# Editing a minibinder against a Sulfuricurvum nitrogenase-associated protein

An arginine stands out on a strand of the target, a nitrogenase-associated protein from Sulfuricurvum, where it places a positive charge beside a hydrophobic patch and an acidic loop. A 73-residue minibinder lays two helices across this site. All structures and binding effects described here are computed, and none has been measured.

Target sequence: MIKLVVFYEKPFCAANAKQKQILRASGCTIIERNLLEHDLDKETLRTFMGEKKVTDWFNPAAPAIKNGEISPDTLNEEAAMELLMSNPILIRRPLMVIGSEKLCGFDADKVSEVLERYVEPMPKINCMEKGCLEKRSE

Starting binder: NPDFNKMTKDELILYAEKLIEKLMDLAEAHGGGSRALDQAIKFSSAVKKAKTKAQLIAIIKELQQKIREEAAQ

Computed backbone of the complex, before any changes:
């Protein structure tokens, strides 16, 4: 029944806190890690990105992205990964490990799909899950 | 050490998960962020697959040994 999630977050981030609340309501136990201070190697960080295009690896709210100093759509994978390794604030949050699945960003549909693979169902919450999923899909 | 034989399966799982986090903390203190994650995935998978209290206790003992090894670095 209990599902362990390793959750890499920005400390005091309200969005990450809400995402953790959703995971806990789904029966998860969370190991919290500070994304800004972890020294994951480049190979490991790359595994969280999966099949996402390079622009989706980046936190669109980061100042350097918002002000145009960094334009992710101009980067190849190697350049993007070097930049994310050097500047963790640029990484799209959260990074999660659920079971053996590594995820970048909190996509409510993808999270629900991964959690259902545990075959330890939480009750489907039509009203609450729909509201949370619409708010948490970012 | 608690008396593991008197704990429920759920209590053993939560205890193992606390040890997994402790192991991650120790490995990360030595710059091993990726090693920390690899170990957490390994032990989390083992806990998930365990069907008996005896299997969970064996996992806990392995975790305790790994924690001693990381602390000795």
């Amino acid at each position: 029944m209990i599902k362990l999630v390793v959750f890499y977050e920005k400390p005091f981030c309200a969005a990450n806190a809400k995402q953790k609340q959703i995971l806990r309501a789904s029966g998860c136990t969370i190991i919290e890690r500070n994304l800004l201070e972890h020294d994951l190697d480049k190979e490991t960080l790359r595994t969280f990105m999966g099949e996402k295009k390079v622009t989706d690896w980046f936190n669109p709210a980061a100042p350097a992205i918002k002000n145009g100093e960094i334009s992710p759509d101009t980067l190849n994978e190697e350049a993007a990964m070097e930049l994310l390794m050097s500047n963790p604030i640029l990484i799209r949050r959260p990074l999660m490990v659920i079971g053996s699945e590594k995820l970048c960003g909190f996509d409510a549909d993808k999270v629900s799909e991964v959690l259902e693979r545990y075959v330890e169902p939480m009750p489907k919450i039509n009203c609450m899950e729909k509201g949370c999923l619409e708010k948490r899909s970012e | 050490n608690p008396d593991f034989n008197k704990m429920t399966k759920d209590e053993l799982i939560l205890y193992a998960e606390k040890l997994i986090e402790k192991l991650m903390d120790l490995a990360e203190a030595h710059g091993g962020g990726s090693r920390a994650l690899d170990q957490a995935i390994k032990f989390s998978s083992a806990v998930k697959k365990a069907k008996t209290k005896a299997q969970l206790i064996a996992i806990i003992k392995e975790l305790q040994q790994k924690i001693r090894e990381e602390a000795a670095q």

Each round edits the baseline, meaning the best design so far, and is compared with it. Target residues are always marked as such, and all others belong to the binder.

## Round 1: L14->Y/I20->V

In helix 1, L14 rests on target I2, and I20 on target L4 and I31. What happens when the first grows and the second shrinks?

Prediction: The pair is far inferior by the score, and no reliable binding pose emerges. Crowding by tyrosine or lost packing at valine could be responsible.

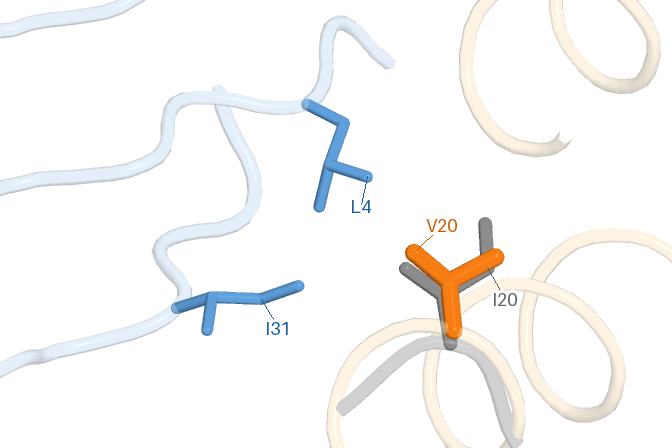
I20->V overlaid on the baseline pose near target L4 and I31, with the old side chain gray, the new one orange and target residues blue. Each close-up shows one of several predicted models, with close polar atoms joined by dashes; the text follows the consensus of the predictions, so the two can differ.

## Round 2: G32->Q/R35->K

Loop residue G32 grazes target D39, while R35 in helix 2 has no lasting target contact. How do glutamine and lysine compare?

Prediction: The pair is helpful in the model and becomes the baseline. Q32 makes a backbone hydrogen bond to target D39, while K35 finds no steady partner. Neither edit can take the credit alone.

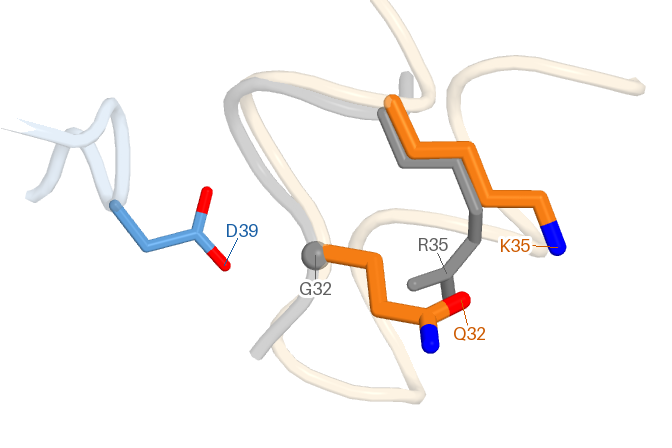
G32->Q/R35->K with target D39.

## Round 3: G33->K

G33 starts helix 2 and hydrogen-bonds through its backbone to target D39. What does a lysine do here?

Prediction: The edit is expected to be highly damaging, and the binder cannot be placed with confidence. Although its charge suits an acidic loop, lysine probably obstructs the close approach that glycine allows.

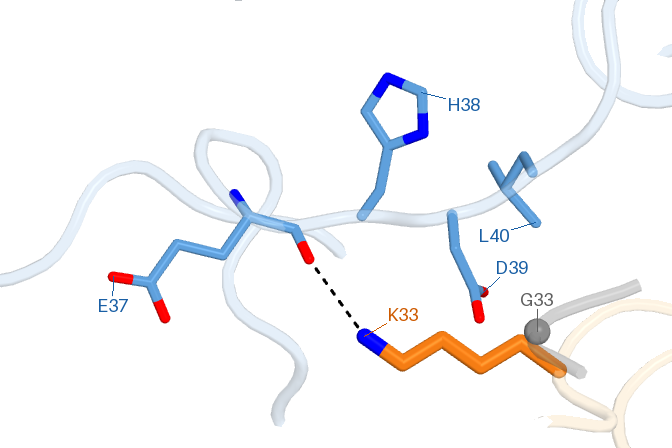
G33->K with target E37, H38, D39 and L40.

## Round 4: E21->L

E21 in helix 1 lies against target I31 and forms a salt bridge with target R33. How does leucine fare?

Prediction: It is far inferior by the score. Leucine still meets target I31, but the salt bridge goes, and E17 loses target L4 and T29. Nonpolar contact apparently cannot replace the charge pair.

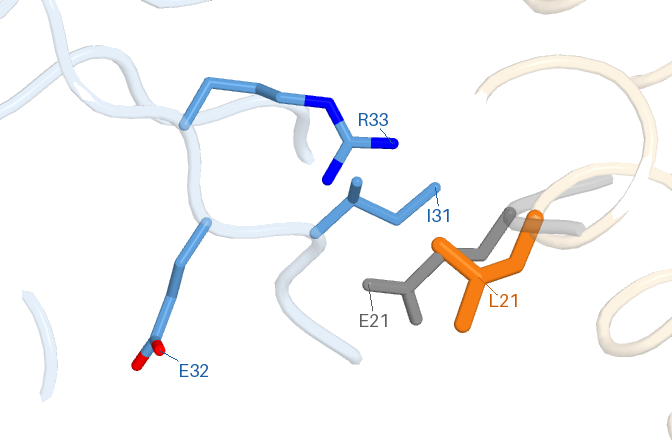
E21->L with target I31, E32 and R33.

## Round 5: S34->G

S34, early in helix 2, touches target T44 and hydrogen-bonds to it and to both the side chain and backbone of target D41. What follows a change to glycine?

Prediction: The computed effect is harmful. G34 only brushes target D39, L40 and T44, and L37 loses target L40. The missing hydroxyl and its hydrogen bonds likely explain the cost.

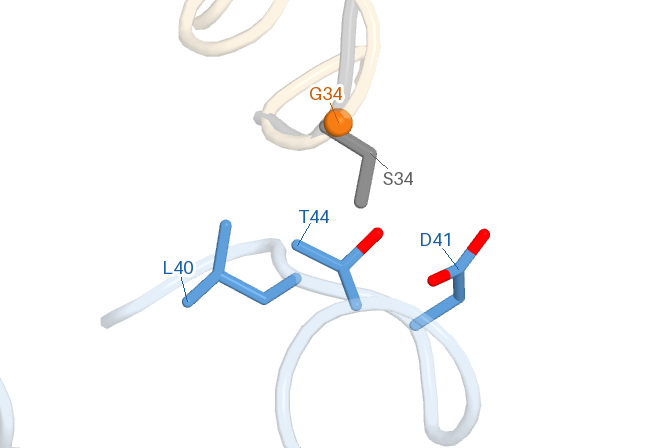
S34->G with target L40, D41 and T44.

## Round 6: S34->N

What if asparagine takes the place of that serine beside target D41 and T44?

Prediction: This variant is inferior by the score. N34 keeps the hydrogen bonds, but its packing shifts from target T44 to target L40 and D41, and L37 loses target V6. The larger side chain may nudge helix 2 out of position.

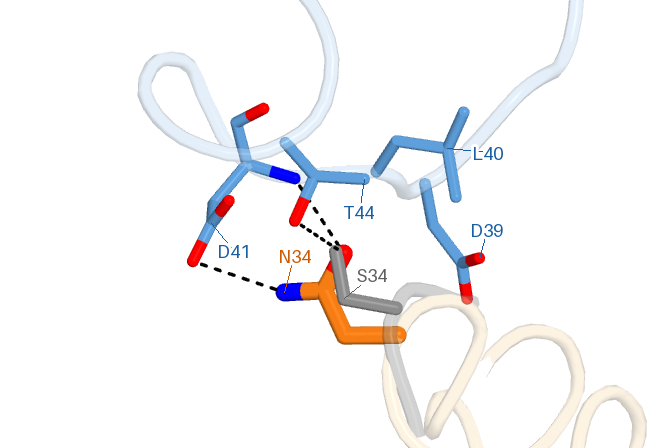
S34->N with target D39, L40, D41 and T44.

## Round 7: M24->F/Q32->N

M24 in helix 1 nestles against target V6, I31 and R33, and the Q32 backbone bonds to target D39. What comes of an aromatic ring and a shorter amide?

Prediction: Together they are expected to be very harmful, and no dependable pose results. A rigid ring may fit poorly where methionine can bend, though its effect is not isolated.

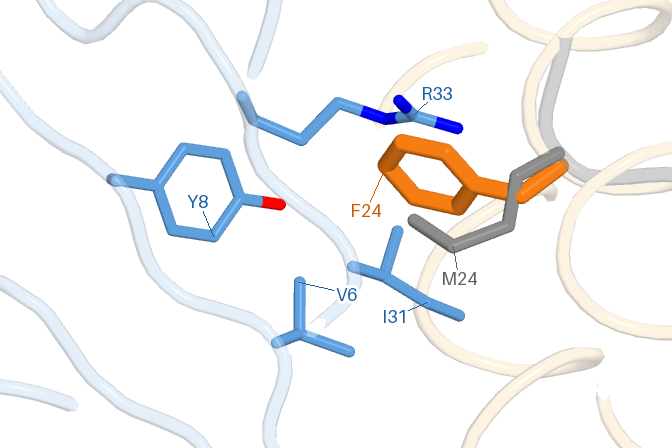
M24->F overlaid on the baseline pose, with target V6, Y8, I31 and R33.

## Round 8: I20->Q

In the baseline, I20 leans on target L4. How does a polar glutamine compare?

Prediction: It is inferior by the score. Q20 only skims target L4 and I31, while F43 gains target L4 and L37 loses target L40. An amide probably covers this nonpolar strand surface less well.

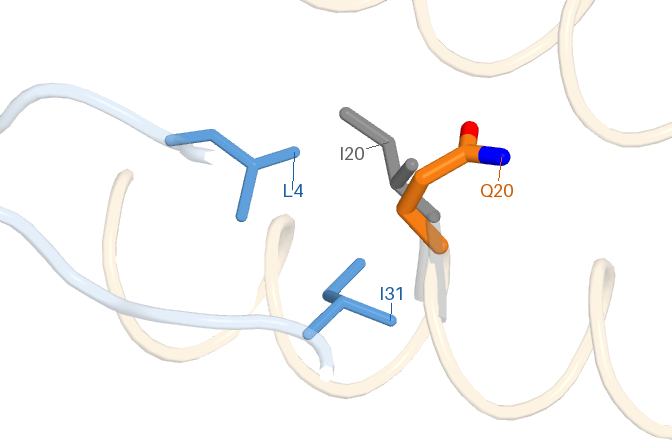
I20->Q with target L4 and I31.

## Round 9: M24->R

What happens when arginine replaces M24 against target V6, I31 and R33?

Prediction: The modelled effect is severely damaging, with no trustworthy placement of the binder. The edit likely forces a positive charge onto hydrophobic residues and next to the like charge of target R33.

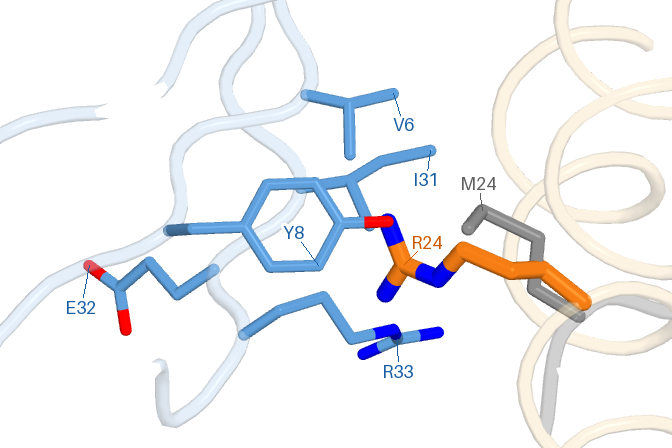
M24->R overlaid on the baseline pose, with target V6, Y8, I31, E32 and R33.

## Round 10: L37->M

L37 in helix 2 sits among target V6, L40, F48 and V97. How does methionine, also hydrophobic, perform?

Prediction: It is far inferior by the score. M37 keeps target L40, F48 and V97, but trades target V6 for target T44 and K102. This pocket seems to prefer branched leucine to a longer, more flexible chain.

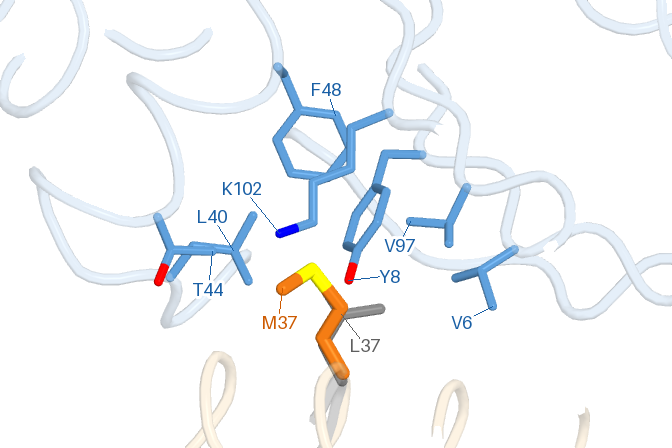
L37->M with target V6, Y8, L40, T44, F48, V97 and K102.

## Round 11: K48->S

Farther along helix 2, K48 contacts target M1 and I2 in the baseline. What does a small serine change?

Prediction: The edit is computed to be advantageous and is carried forward. S48 makes only glancing contact with target M1 and K3, while D10 and L14 gain target I2. Removing a long, positive side chain near target K3 may ease crowding or repulsion.

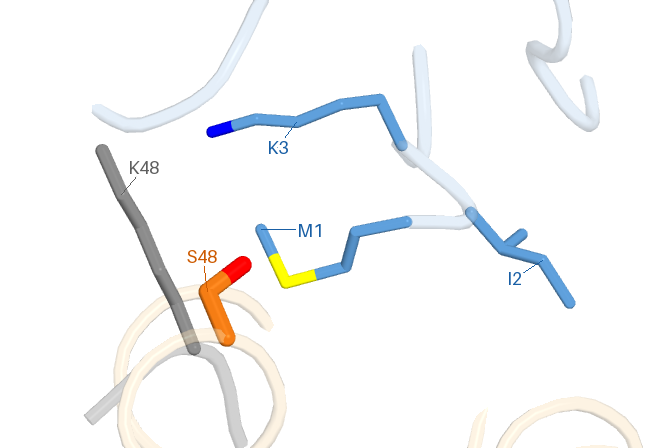
K48->S with target M1, I2 and K3.

## Round 12: S34->D/L37->A

S34 bonds to target D41 and T44, and L37 fills the pocket of target V6, L40, F48 and V97. What do aspartate and alanine bring?

Prediction: The pair is far inferior by the score and yields no convincing pose. Aspartate could repel target D41, and alanine could leave the pocket empty. Either or both may be responsible.

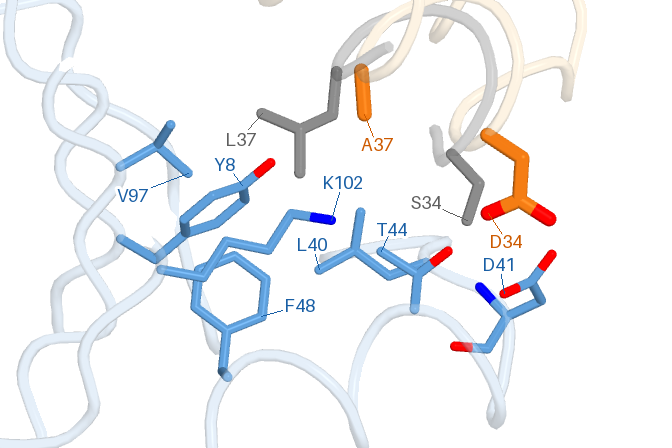
S34->D/L37->A overlaid on the baseline pose, with target Y8, L40, D41, T44, F48, V97 and K102.

## Round 13: E21->Q/Q32->R

E21 touches target I31 and pairs with target R33, while the Q32 backbone bonds to target D39. What is the effect of making both positions more positive?

Prediction: The combination is expected to be harmful. The target I31 and D39 contacts survive, but the salt bridge disappears, and D10, I13 and L14 leave target I2. New contacts from E17 to target T29 and S48 to target M1 do not compensate. The lost charge pair is a plausible cause, as in round 4, though R32 may contribute.

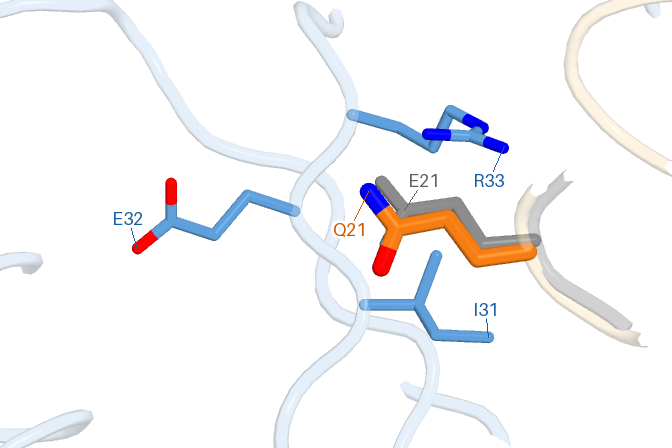
E21->Q with target I31, E32 and R33.

## Round 14: I41->W

I41 in helix 2 presses on target V97. How does tryptophan fare there?

Prediction: It is highly damaging in the model, leaving the pose uncertain. The bulky ring probably lacks room between the helix and the target's strand.

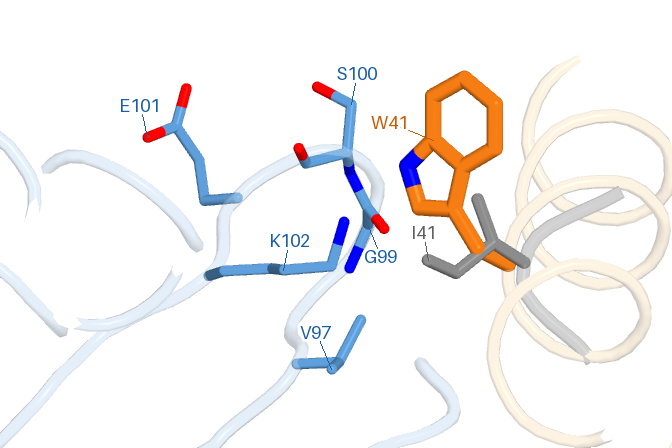
I41->W with target V97, G99, S100, E101 and K102.

## Round 15: Q32->G

Q32 holds a backbone hydrogen bond to target D39. What if it returns to glycine?

Prediction: The edit is expected to be harmless, ranking about level, and the baseline keeps Q32. The bond fades to a light touch, and D10, I13 and L14 lose target I2, while S48 engages target M1 and I2 and S34 packs against target T44. Glutamine therefore seems dispensable in this background.

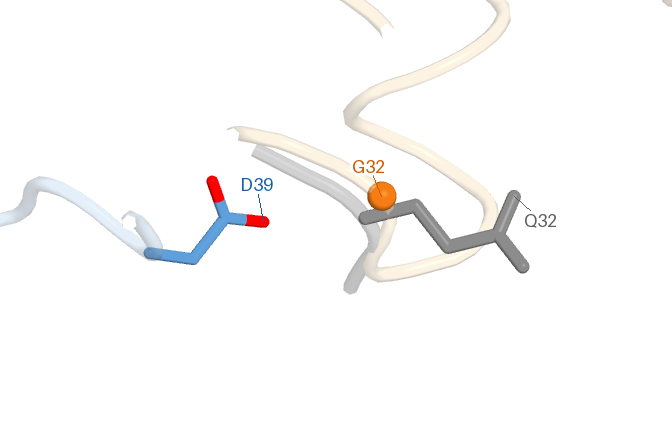
Q32->G with target D39.

## Round 16: L14->Q

L14 rests against target I2 at one end of the interface. What does glutamine do in its place?

Prediction: It is tolerated in the model, with about the same standing, and the baseline keeps L14. Q14 has no stable partner, D10 and I13 also release target I2, and E17 gains packing on target T29. These peripheral contacts with target I2 appear to matter little.

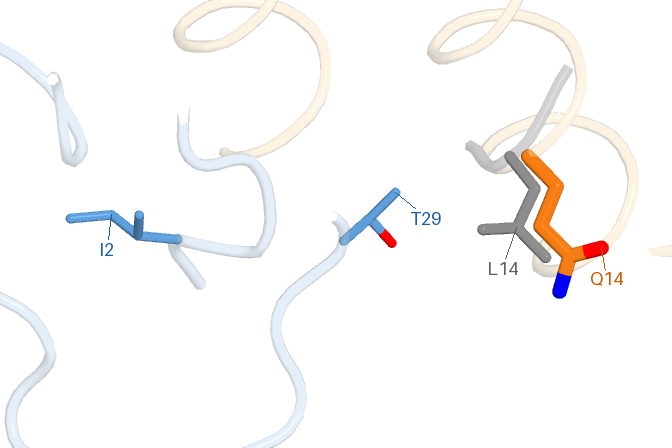
L14->Q with target I2 and T29.

## Round 17: G33->K

G33 still bonds through its backbone to target D39. How does lysine fare now that the baseline carries S48?

Prediction: It is again far inferior by the score. This time a pose forms, with K33 lying against target D39. However, positions 32 and 33 lose their bonds to that residue, S34 loses its bond to the target D41 backbone, and L37 leaves target L40. The side chain seems to pry this region away from the target's loop.

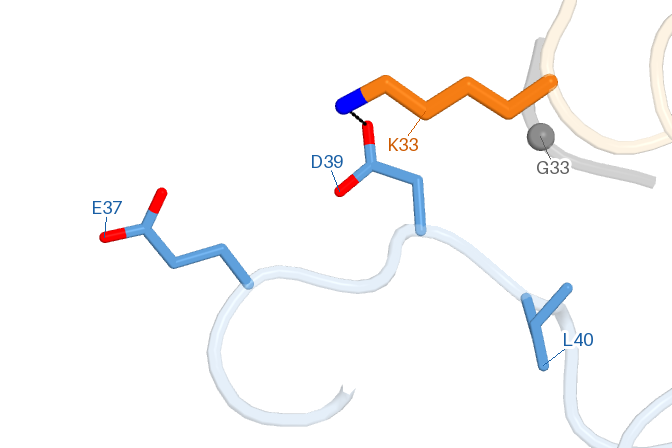
G33->K with target E37, D39 and L40.

## Round 18: E17->Y

E17 in helix 1 touches target L4 and hydrogen-bonds to target T29. How does tyrosine compare?

Prediction: It is superior by the score and joins the baseline. Y17 spreads across target I2, K3, L4 and T29 and hydrogen-bonds to the target I2 backbone, while I13 moves from target I2 to target M1. The ring likely covers more of the strand surface while its hydroxyl anchors it.

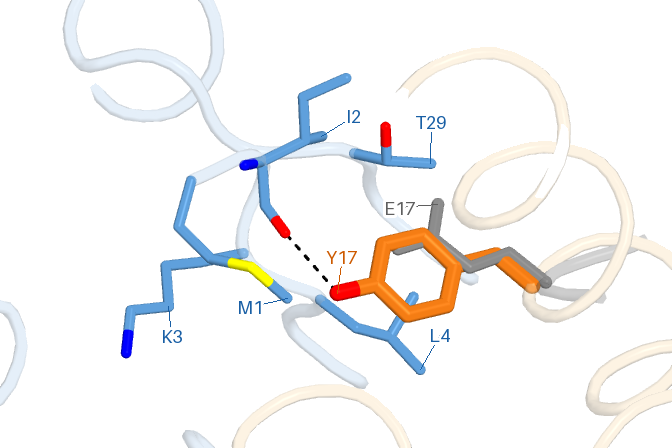
E17->Y with target M1, I2, K3, L4 and T29.

## The resulting design: E17->Y/G32->Q/R35->K/K48->S

The best design overall is far superior to the start by the score, and its interface is predicted with confidence.

Final binder: NPDFNKMTKDELILYAYKLIEKLMDLAEAHGQGSKALDQAIKFSSAVSKAKTKAQLIAIIKELQQKIREEAAQ

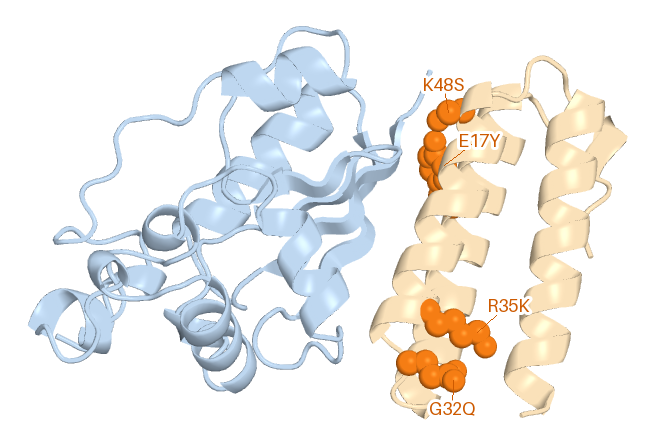
The whole final complex, with the target pale blue, the binder pale orange and the side chains that differ from the start as orange spheres.

## What this target wants from a binder

Along helix 1, the predictions favor tyrosine at 17 over target I2, K3 and L4, a nonpolar side chain such as isoleucine at 20, and methionine at 24 against target V6 and I31. They also favor an acid at 21 to pair with target R33. D25 and E28 pair with that arginine too, though neither is tested by an edit.

Along helix 2, they favor glycine at 33 beside target D39, a small hydrogen-bonding serine at 34 for target D41 and T44, leucine at 37 in the hydrophobic pocket, and a compact nonpolar residue at 41 on target V97. At 48, serine is preferred to lysine.

Glutamine at 14 and glycine at 32 are each predicted to be tolerated. The predictions argue against neutralizing 21, making 20 polar, putting a long positive side chain at 24 or 33, resizing 34, reshaping 37 or placing a bulky ring at 41.